# Mutations in a nanobody against a periplasmic heavy metal sensor

The starting design was a 116-residue nanobody with no reliably predicted position on its target, a periplasmic heavy metal sensor from Piscinibacter gummiphilus (possibly a single domain of it). All structures and binding outcomes here were computed, and none was measured in an experiment.

Target sequence: MALAVGLATGCSAWRHTPEQKMAHELQALQQAVPQHVTDPARAARLSEAIRGLDTDLTEFRREFTTMREDLRAANARPDVTRPELEQLIDGYDTRRKALRTRVLARHAEMIAATTADEWAALAKHERKALSAAME

Starting nanobody: QVQLVESGGGLVQPRGSLRLSCAASGFTFSTNYMSWYRQAPGKEREMVSTISPMGGVTNYSDSVKGRFTISRDNAKNTVYLHMNSLKPEDTAVYYCNASDVEGLPWGQGTQVTVSS

Structure prediction before any mutation:
Amino acid sequence: MALAVGLATGCSAWRHTPEQKMAHELQALQQAVPQHVTDPARAARLSEAIRGLDTDLTEFRREFTTMREDLRAANARPDVTRPELEQLIDGYDTRRKALRTRVLARHAEMIAATTADEWAALAKHERKALSAAME
Amino acid sequence: QVQLVESGGGLVQPRGSLRLSCAASGFTFSTNYMSWYRQAPGKEREMVSTISPMGGVTNYSDSVKGRFTISRDNAKNTVYLHMNSLKPEDTAVYYCNASDVEGLPWGQGTQVTVSS
Repeated sequence: MALAVGLATGCSAWRHTPEQKMAHELQALQQAVPQHVTDPARAARLSEAIRGLDTDLTEFRREFTTMREDLRAANARPDVTRPELEQLIDGYDTRRKALRTRVLARHAEMIAATTADEWAALAKHERKALSAAME
Repeated sequence: QVQLVESGGGLVQPRGSLRLSCAASGFTFSTNYMSWYRQAPGKEREMVSTISPMGGVTNYSDSVKGRFTISRDNAKNTVYLHMNSLKPEDTAVYYCNASDVEGLPWGQGTQVTVSS
């Protein structure tokens, strides 16, 4: 028995998961700090804010995927009620709003630690990480 | 007022099984993550397992993965820990708590003792 591999097509068969894309961009953001921010105190604050963002986005992704699996589990129960589903969604919404507030605070910290020119060089990594977190 | 009452512990032989229960009251059980923790003598309390509000996602520490199963019954406000293939290293007081709610009191716990 042989598995057919698409070697002859010239097409890439691999895909990055949202988590992999997010981690890649946050790592790139951290690595770019010393390349663009020369003041050691501001660079340190920026790196700390990026670590906080990494933690918060990782938690955001985990909560998002957990909510989807919980909704599937609830929907599979013939005895689930509308109030149970509403309470579940409300609980997840509350946690997501708290995480959104933390992410916005991290963004503000990064803006405060950079000049406009420095941030212009770094912003693409944050934008891509946020986009991946929402996939 | 919040109450967490663990039960089902006892003395068991190695490779034996136990089923722990935790009855919860005083907070909205069905919207929170529930977790089992354990504390062996002289050690800090450690997380053993966690379960999402509707049971869609479960997680386990490496030391119990494959041997323990967490479950919940939201109609009974109860979380369970099915423990199989027990080892002397599993000897501890076991506690439950809502891991996504701050400041909830701990229950008395339930003692699990695995003889050697």

Residues are numbered sequentially along each chain, without an antibody numbering scheme. Mutated residues always belong to the nanobody. Each variant was made from, and compared with, the best design so far, called the baseline.

(1) Asp100→Ser, in CDR3, was predicted to be harmful. It traded a negative charge for a small hydroxyl group. Neither version could be placed reliably on the target, so no contact explained the difference, and Asp100 stayed.

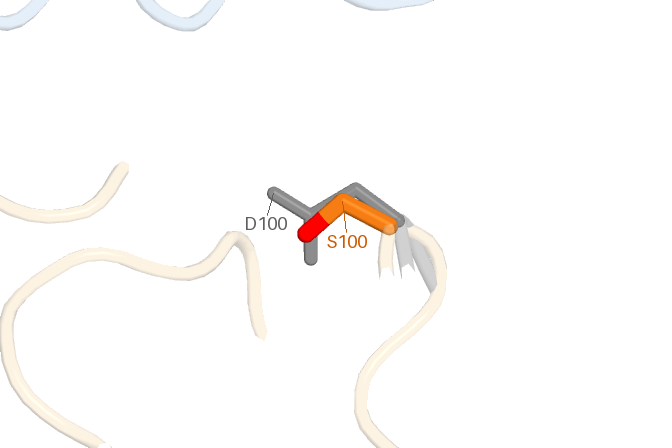
Asp100→Ser, with the old binder laid onto the new pose and no target residue near enough to draw; close-ups show old side chains in gray, new ones in orange and target residues in blue. Throughout, dashed lines are the polar contacts of just the one model drawn; the text counts only contacts that most of the models share.

(2) With Ser52→Arg, in CDR2, computed binding went down. A long, positive side chain replaced a short, neutral one, but the placement remained too uncertain to say why this mattered. The baseline was unchanged.

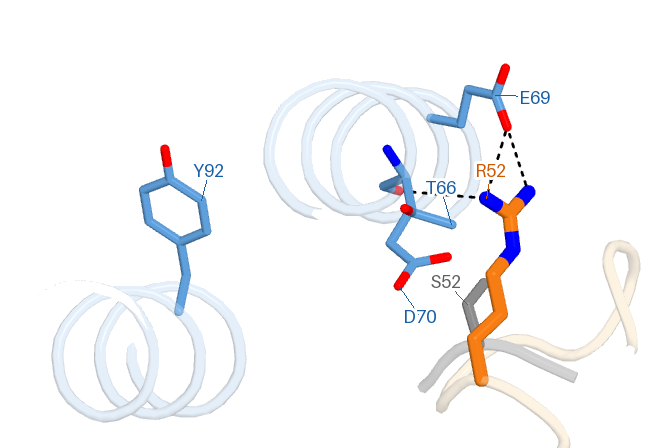
Ser52→Arg, with target Thr66, Glu69, Asp70 and Tyr92.

(3) Gly56→His, also in CDR2, was expected to hurt. Histidine adds bulk and restricts the backbone, although neither model offered dependable contacts with which to judge those effects. Glycine was retained.

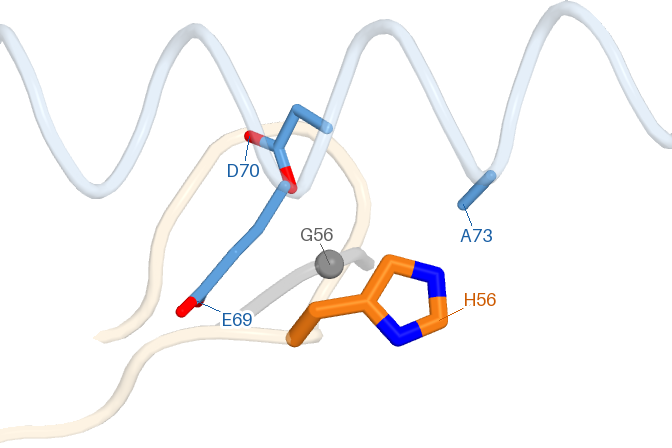
Gly56→His, with target Glu69, Asp70 and Ala73.

(4) Tyr33→Glu in CDR1 and Pro53→Ile in CDR2 were together predicted to be helpful, and this variant became the baseline. The nanobody now had a defined position. Ile53 lay against target Leu88 and Tyr92, and its backbone hydrogen-bonded to target Asp70, while Glu33 only grazed target Arg95. Unlike proline, isoleucine has a backbone NH to donate, and its branched side chain suits a hydrophobic patch. That suggested a source for the gain, but this variant could not separate the two mutations.

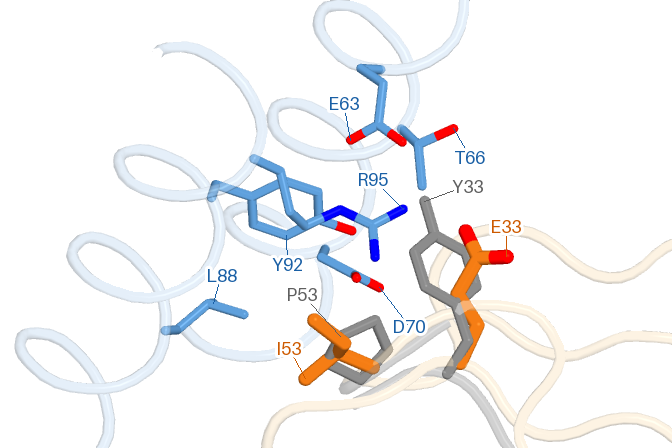
Pro53→Ile and Tyr33→Glu, with target Glu63, Thr66, Asp70, Leu88, Tyr92 and Arg95.

(5) When Gly55→Trp and Gly56→Glu were combined in CDR2, computed binding went down. Both glycines had made backbone hydrogen bonds to target Asp70, and the variant no longer had a dependable placement. The bulky indole or the added negative charge could have disturbed this arrangement. Neither mutation was kept.

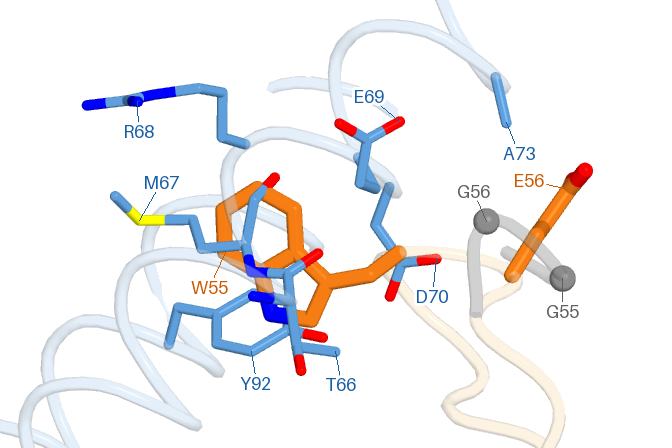
Gly55→Trp and Gly56→Glu, laid onto the baseline pose, with target residues including Glu69, Asp70 and Ala73.

(6) Met54→Arg, in CDR2, was predicted to be very harmful. Methionine had rested against target Asp70, Ala74 and Leu88 while its backbone bonded to Asp70. With arginine the position of the nanobody became uncertain, perhaps because a charged group suited this partly nonpolar spot poorly. Met54 stayed.

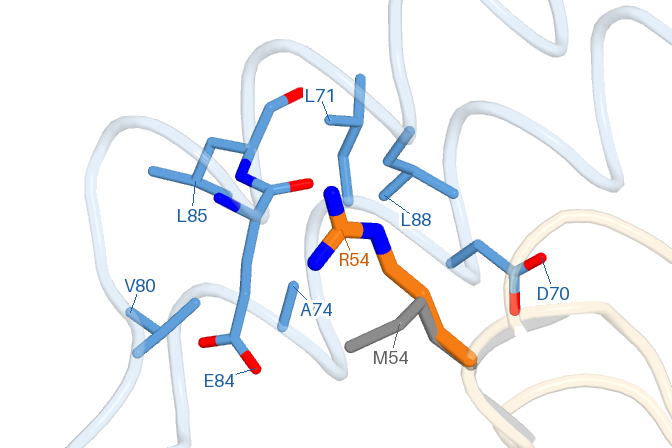
Met54→Arg, laid onto the baseline pose, with target residues including Asp70, Ala74 and Leu88.

(7) Thr28→Gln, in CDR1, was predicted to be harmless, with no clear gain. Both polar side chains merely brushed target Gln87, so the extra length apparently found nothing useful. The baseline kept threonine.

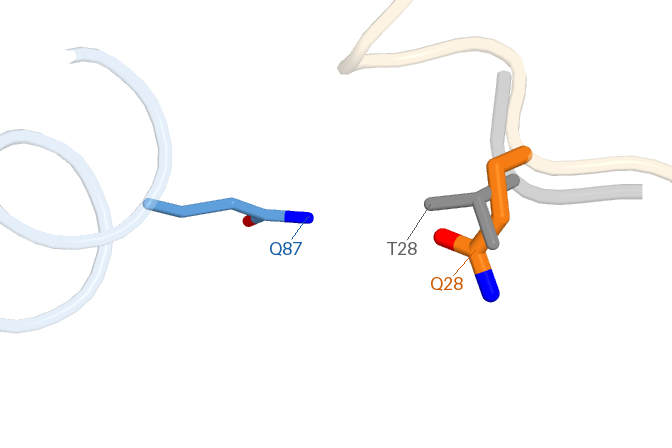
Thr28→Gln, with target Gln87.

(8) Met54→Phe, in CDR2, was expected to hurt greatly and was discarded. The model no longer settled on an interface, leaving no clear replacement for methionine's contacts with target Asp70, Ala74 and Leu88. Hydrophobicity alone was evidently insufficient: a rigid ring may not fit where a slender, flexible chain did.

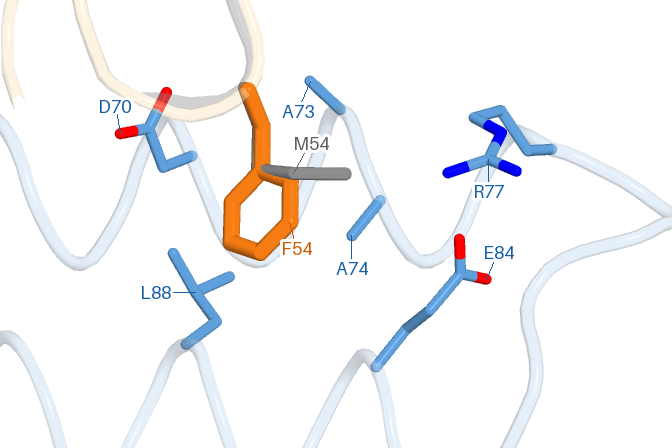
Met54→Phe, laid onto the baseline pose, with target residues including Asp70, Ala74 and Leu88.

(9) Pairing Gly55→His in CDR2 with Asp100→Glu in CDR3 sent computed binding sharply down. In the baseline, the Gly55 backbone bonded to target Asp70, and Asp100 formed a salt bridge with target Arg95. The variant could not be positioned with confidence. Histidine may have crowded the loop, or the longer acid may have misplaced its charge. Their effects could not be separated, and both were dropped.

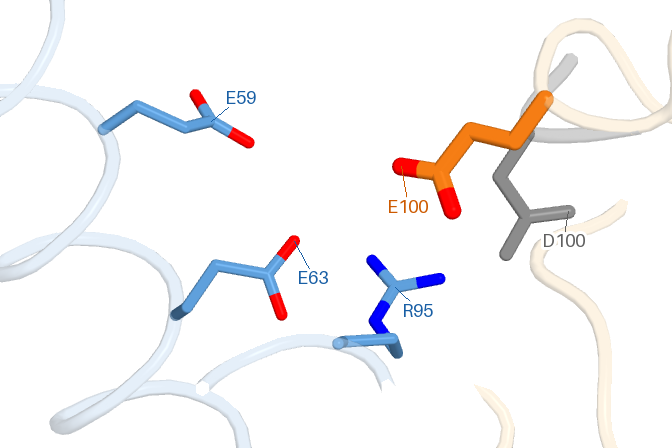
Asp100→Glu, laid onto the baseline pose, with target Glu59, Glu63 and Arg95.

(10) Ser52→Gly, in CDR2, was predicted to be strongly harmful and was not kept. Serine had hydrogen-bonded to target Asp70, and without it the docking became unreliable. Since arginine had also fared worse here, the position seemed to need a short hydrogen-bond donor.

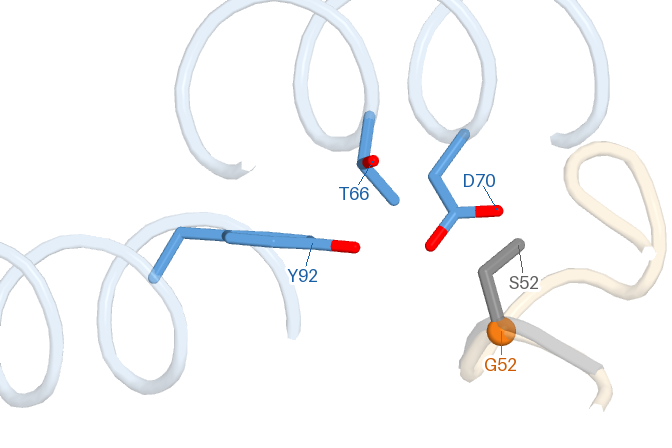
Ser52→Gly, laid onto the baseline pose, with target Thr66, Asp70 and Tyr92.

(11) With Met54→Glu, in CDR2, computed binding fell steeply, so methionine remained. No trustworthy pose emerged. A carboxylate in methionine's place would have sat beside the like charge of target Asp70 and the nonpolar Ala74 and Leu88. Together with the arginine and phenylalanine results, this suggested a need for a neutral, pliable side chain.

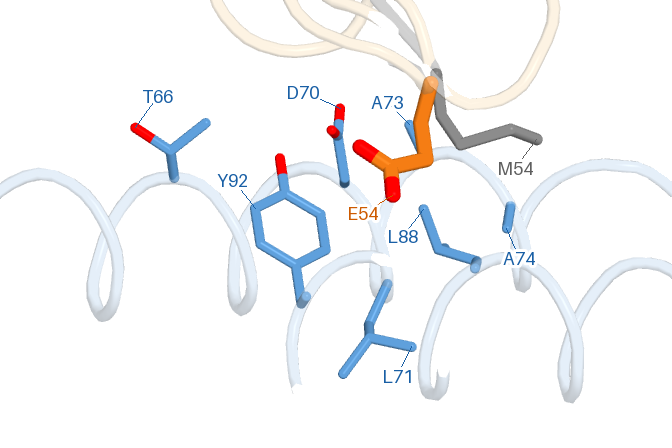
Met54→Glu, laid onto the baseline pose, with target residues including Asp70, Ala74 and Leu88.

(12) Ser30→Gly, in CDR1, was expected to help and entered the baseline. Serine had made glancing contact with target Gln87, and glycine lightly touched both Gln87 and Leu88. So small a change in contacts did not explain the gain, though a freer backbone may have let the loop settle better.

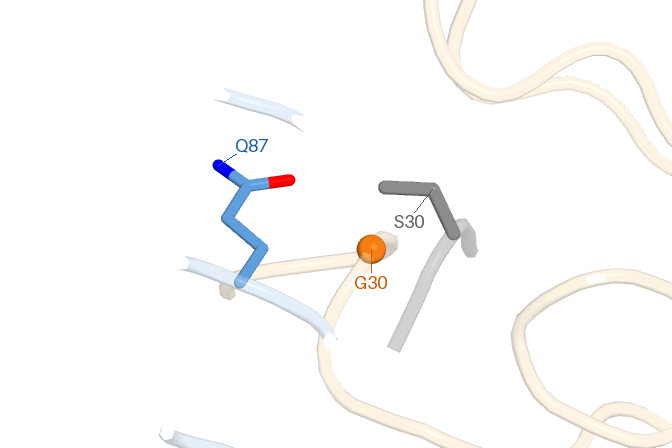
Ser30→Gly, with target Gln87.

(13) Met54→Phe, made in CDR2 of the baseline that now carried Gly30, was predicted to be very harmful. Methionine had still been lying against target Asp70, Ala74 and Leu88, and the ring again left the placement unresolved. The change in CDR1 had apparently made this spot no more accommodating, and Met54 was retained.

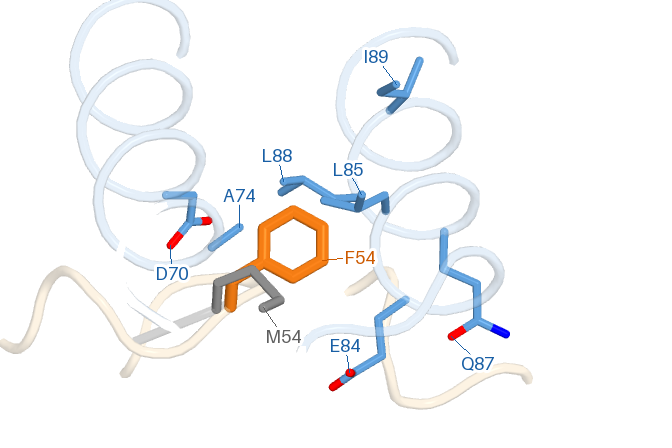
Met54→Phe, laid onto the Gly30 baseline pose, with target residues including Asp70, Ala74 and Leu88.

(14) Thr31→Asp in CDR1, together with Gly55→Asn in CDR2, was expected to hurt badly. Thr31 had nestled against target Gln87 and Gly91, with a backbone hydrogen bond to target Arg95, while the Gly55 backbone bonded to target Asp70. The variant had no secure placement. A charge at the close threonine contact or a side chain at position 55 could have been responsible, and neither was carried forward.

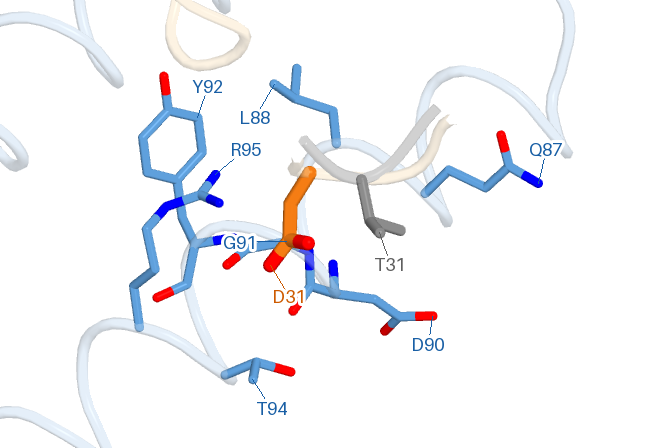
Thr31→Asp, laid onto the baseline pose, with target residues including Gln87, Gly91 and Arg95.

(15) With Glu33→Tyr, which restored the original CDR1 residue, computed binding went up, giving a new baseline. Glu33 had by then formed a salt bridge with target Arg62. Tyrosine instead hydrogen-bonded to target Glu63 and Tyr92 and lay against those residues as well as Thr66 and Arg95. This broader fit apparently outweighed the loss of both the salt bridge and the Thr31 backbone bond to target Arg95. It also suggested that the gain in variant 4 had come from Ile53.

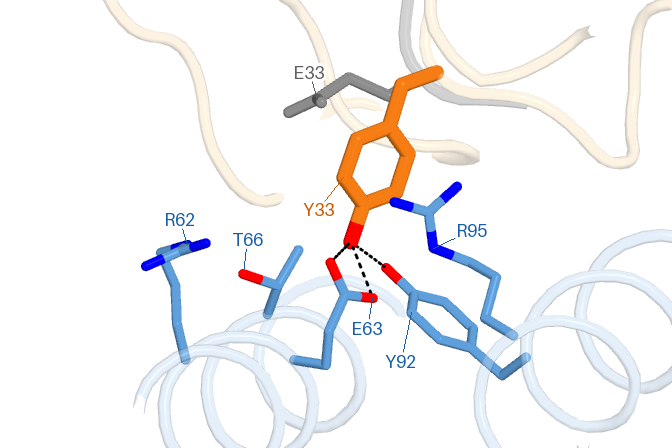
Glu33→Tyr, with target Arg62, Glu63, Thr66, Tyr92 and Arg95.

(16) Tyr33→Arg, in CDR1, left computed binding about level, and tyrosine stayed. Arginine exchanged the ring's packing and hydrogen bonds for a salt bridge with target Glu63, but it also came near the like charge of target Arg95. The gains and losses may have cancelled. Both residues could donate hydrogen bonds to Glu63, which glutamate ordinarily cannot.

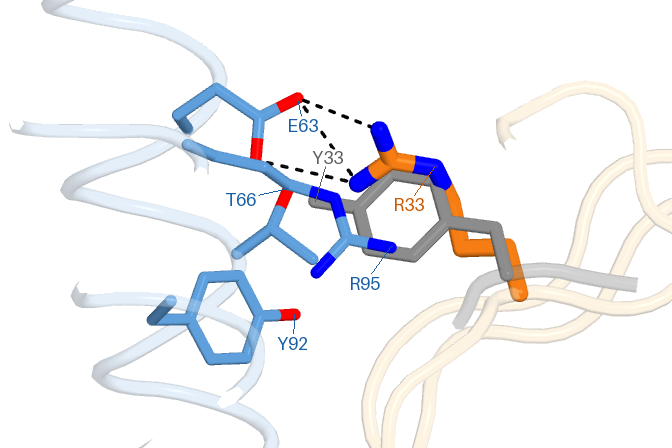
Tyr33→Arg, with target Glu63, Thr66, Tyr92 and Arg95.

(17) Gly56→Arg, in CDR2, was predicted to be severely harmful and was rejected. The glycine backbone had bonded to target Asp70, and the variant's position became indeterminate despite arginine's complementary charge. Histidine had also fared worse here, as had the pair containing glutamate, so the loop probably needed glycine's small size or backbone freedom.

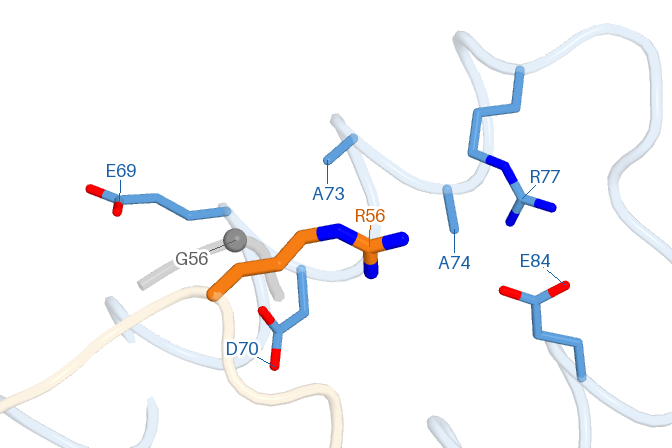
Gly56→Arg, laid onto the baseline pose, with target residues including Glu69, Asp70 and Ala73.

The best design was variant 15, which differed from the start only by Ser30→Gly and Pro53→Ile. Its computed binding was far better than the starting design's, although its interface was modelled with only moderate confidence.

Final nanobody: QVQLVESGGGLVQPRGSLRLSCAASGFTFGTNYMSWYRQAPGKEREMVSTISIMGGVTNYSDSVKGRFTISRDNAKNTVYLHMNSLKPEDTAVYYCNASDVEGLPWGQGTQVTVSS

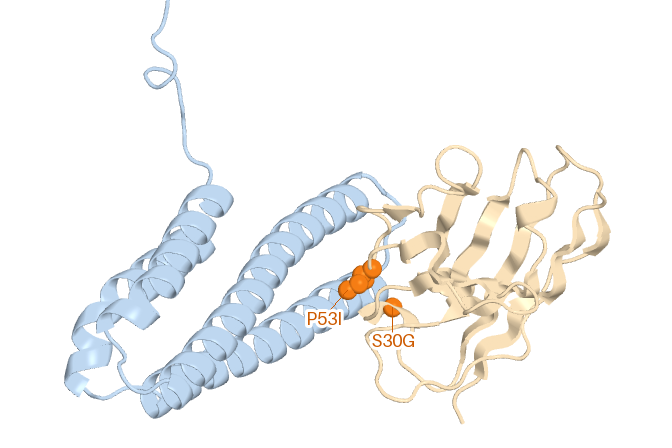
The whole final complex, with the target in pale blue, the nanobody in pale orange and the side chains that differ from the start as orange spheres.

On this largely helical site, the predictions favored a CDR2 loop gathered around target Asp70, bonding to it through Ser52 and the backbone of residues 53 to 56. They favored serine at 52, branched hydrophobic isoleucine at 53 against target Leu88, Gly91 and Tyr92, flexible methionine at 54 against target Ala74 and Leu88, and glycine at 56. Glycine also appeared preferable at 55, though it was replaced only in paired mutations.

Around this core, the predictions favored glycine at 30, tyrosine or arginine at 33 to engage target Glu63, and aspartate at 100, which paired with target Arg95. Nanobody Thr28 and Thr31 met target Gln87, with glutamine tolerated at 28. Nanobody Val57 lay against target Thr66 and Glu69, and framework Asn74 against target Glu84, but neither was varied. The predictions argued against an acid at 33, a charge or an aromatic ring at 54, and added bulk in the glycine pair, even when the new side chain's charge seemed to complement the target.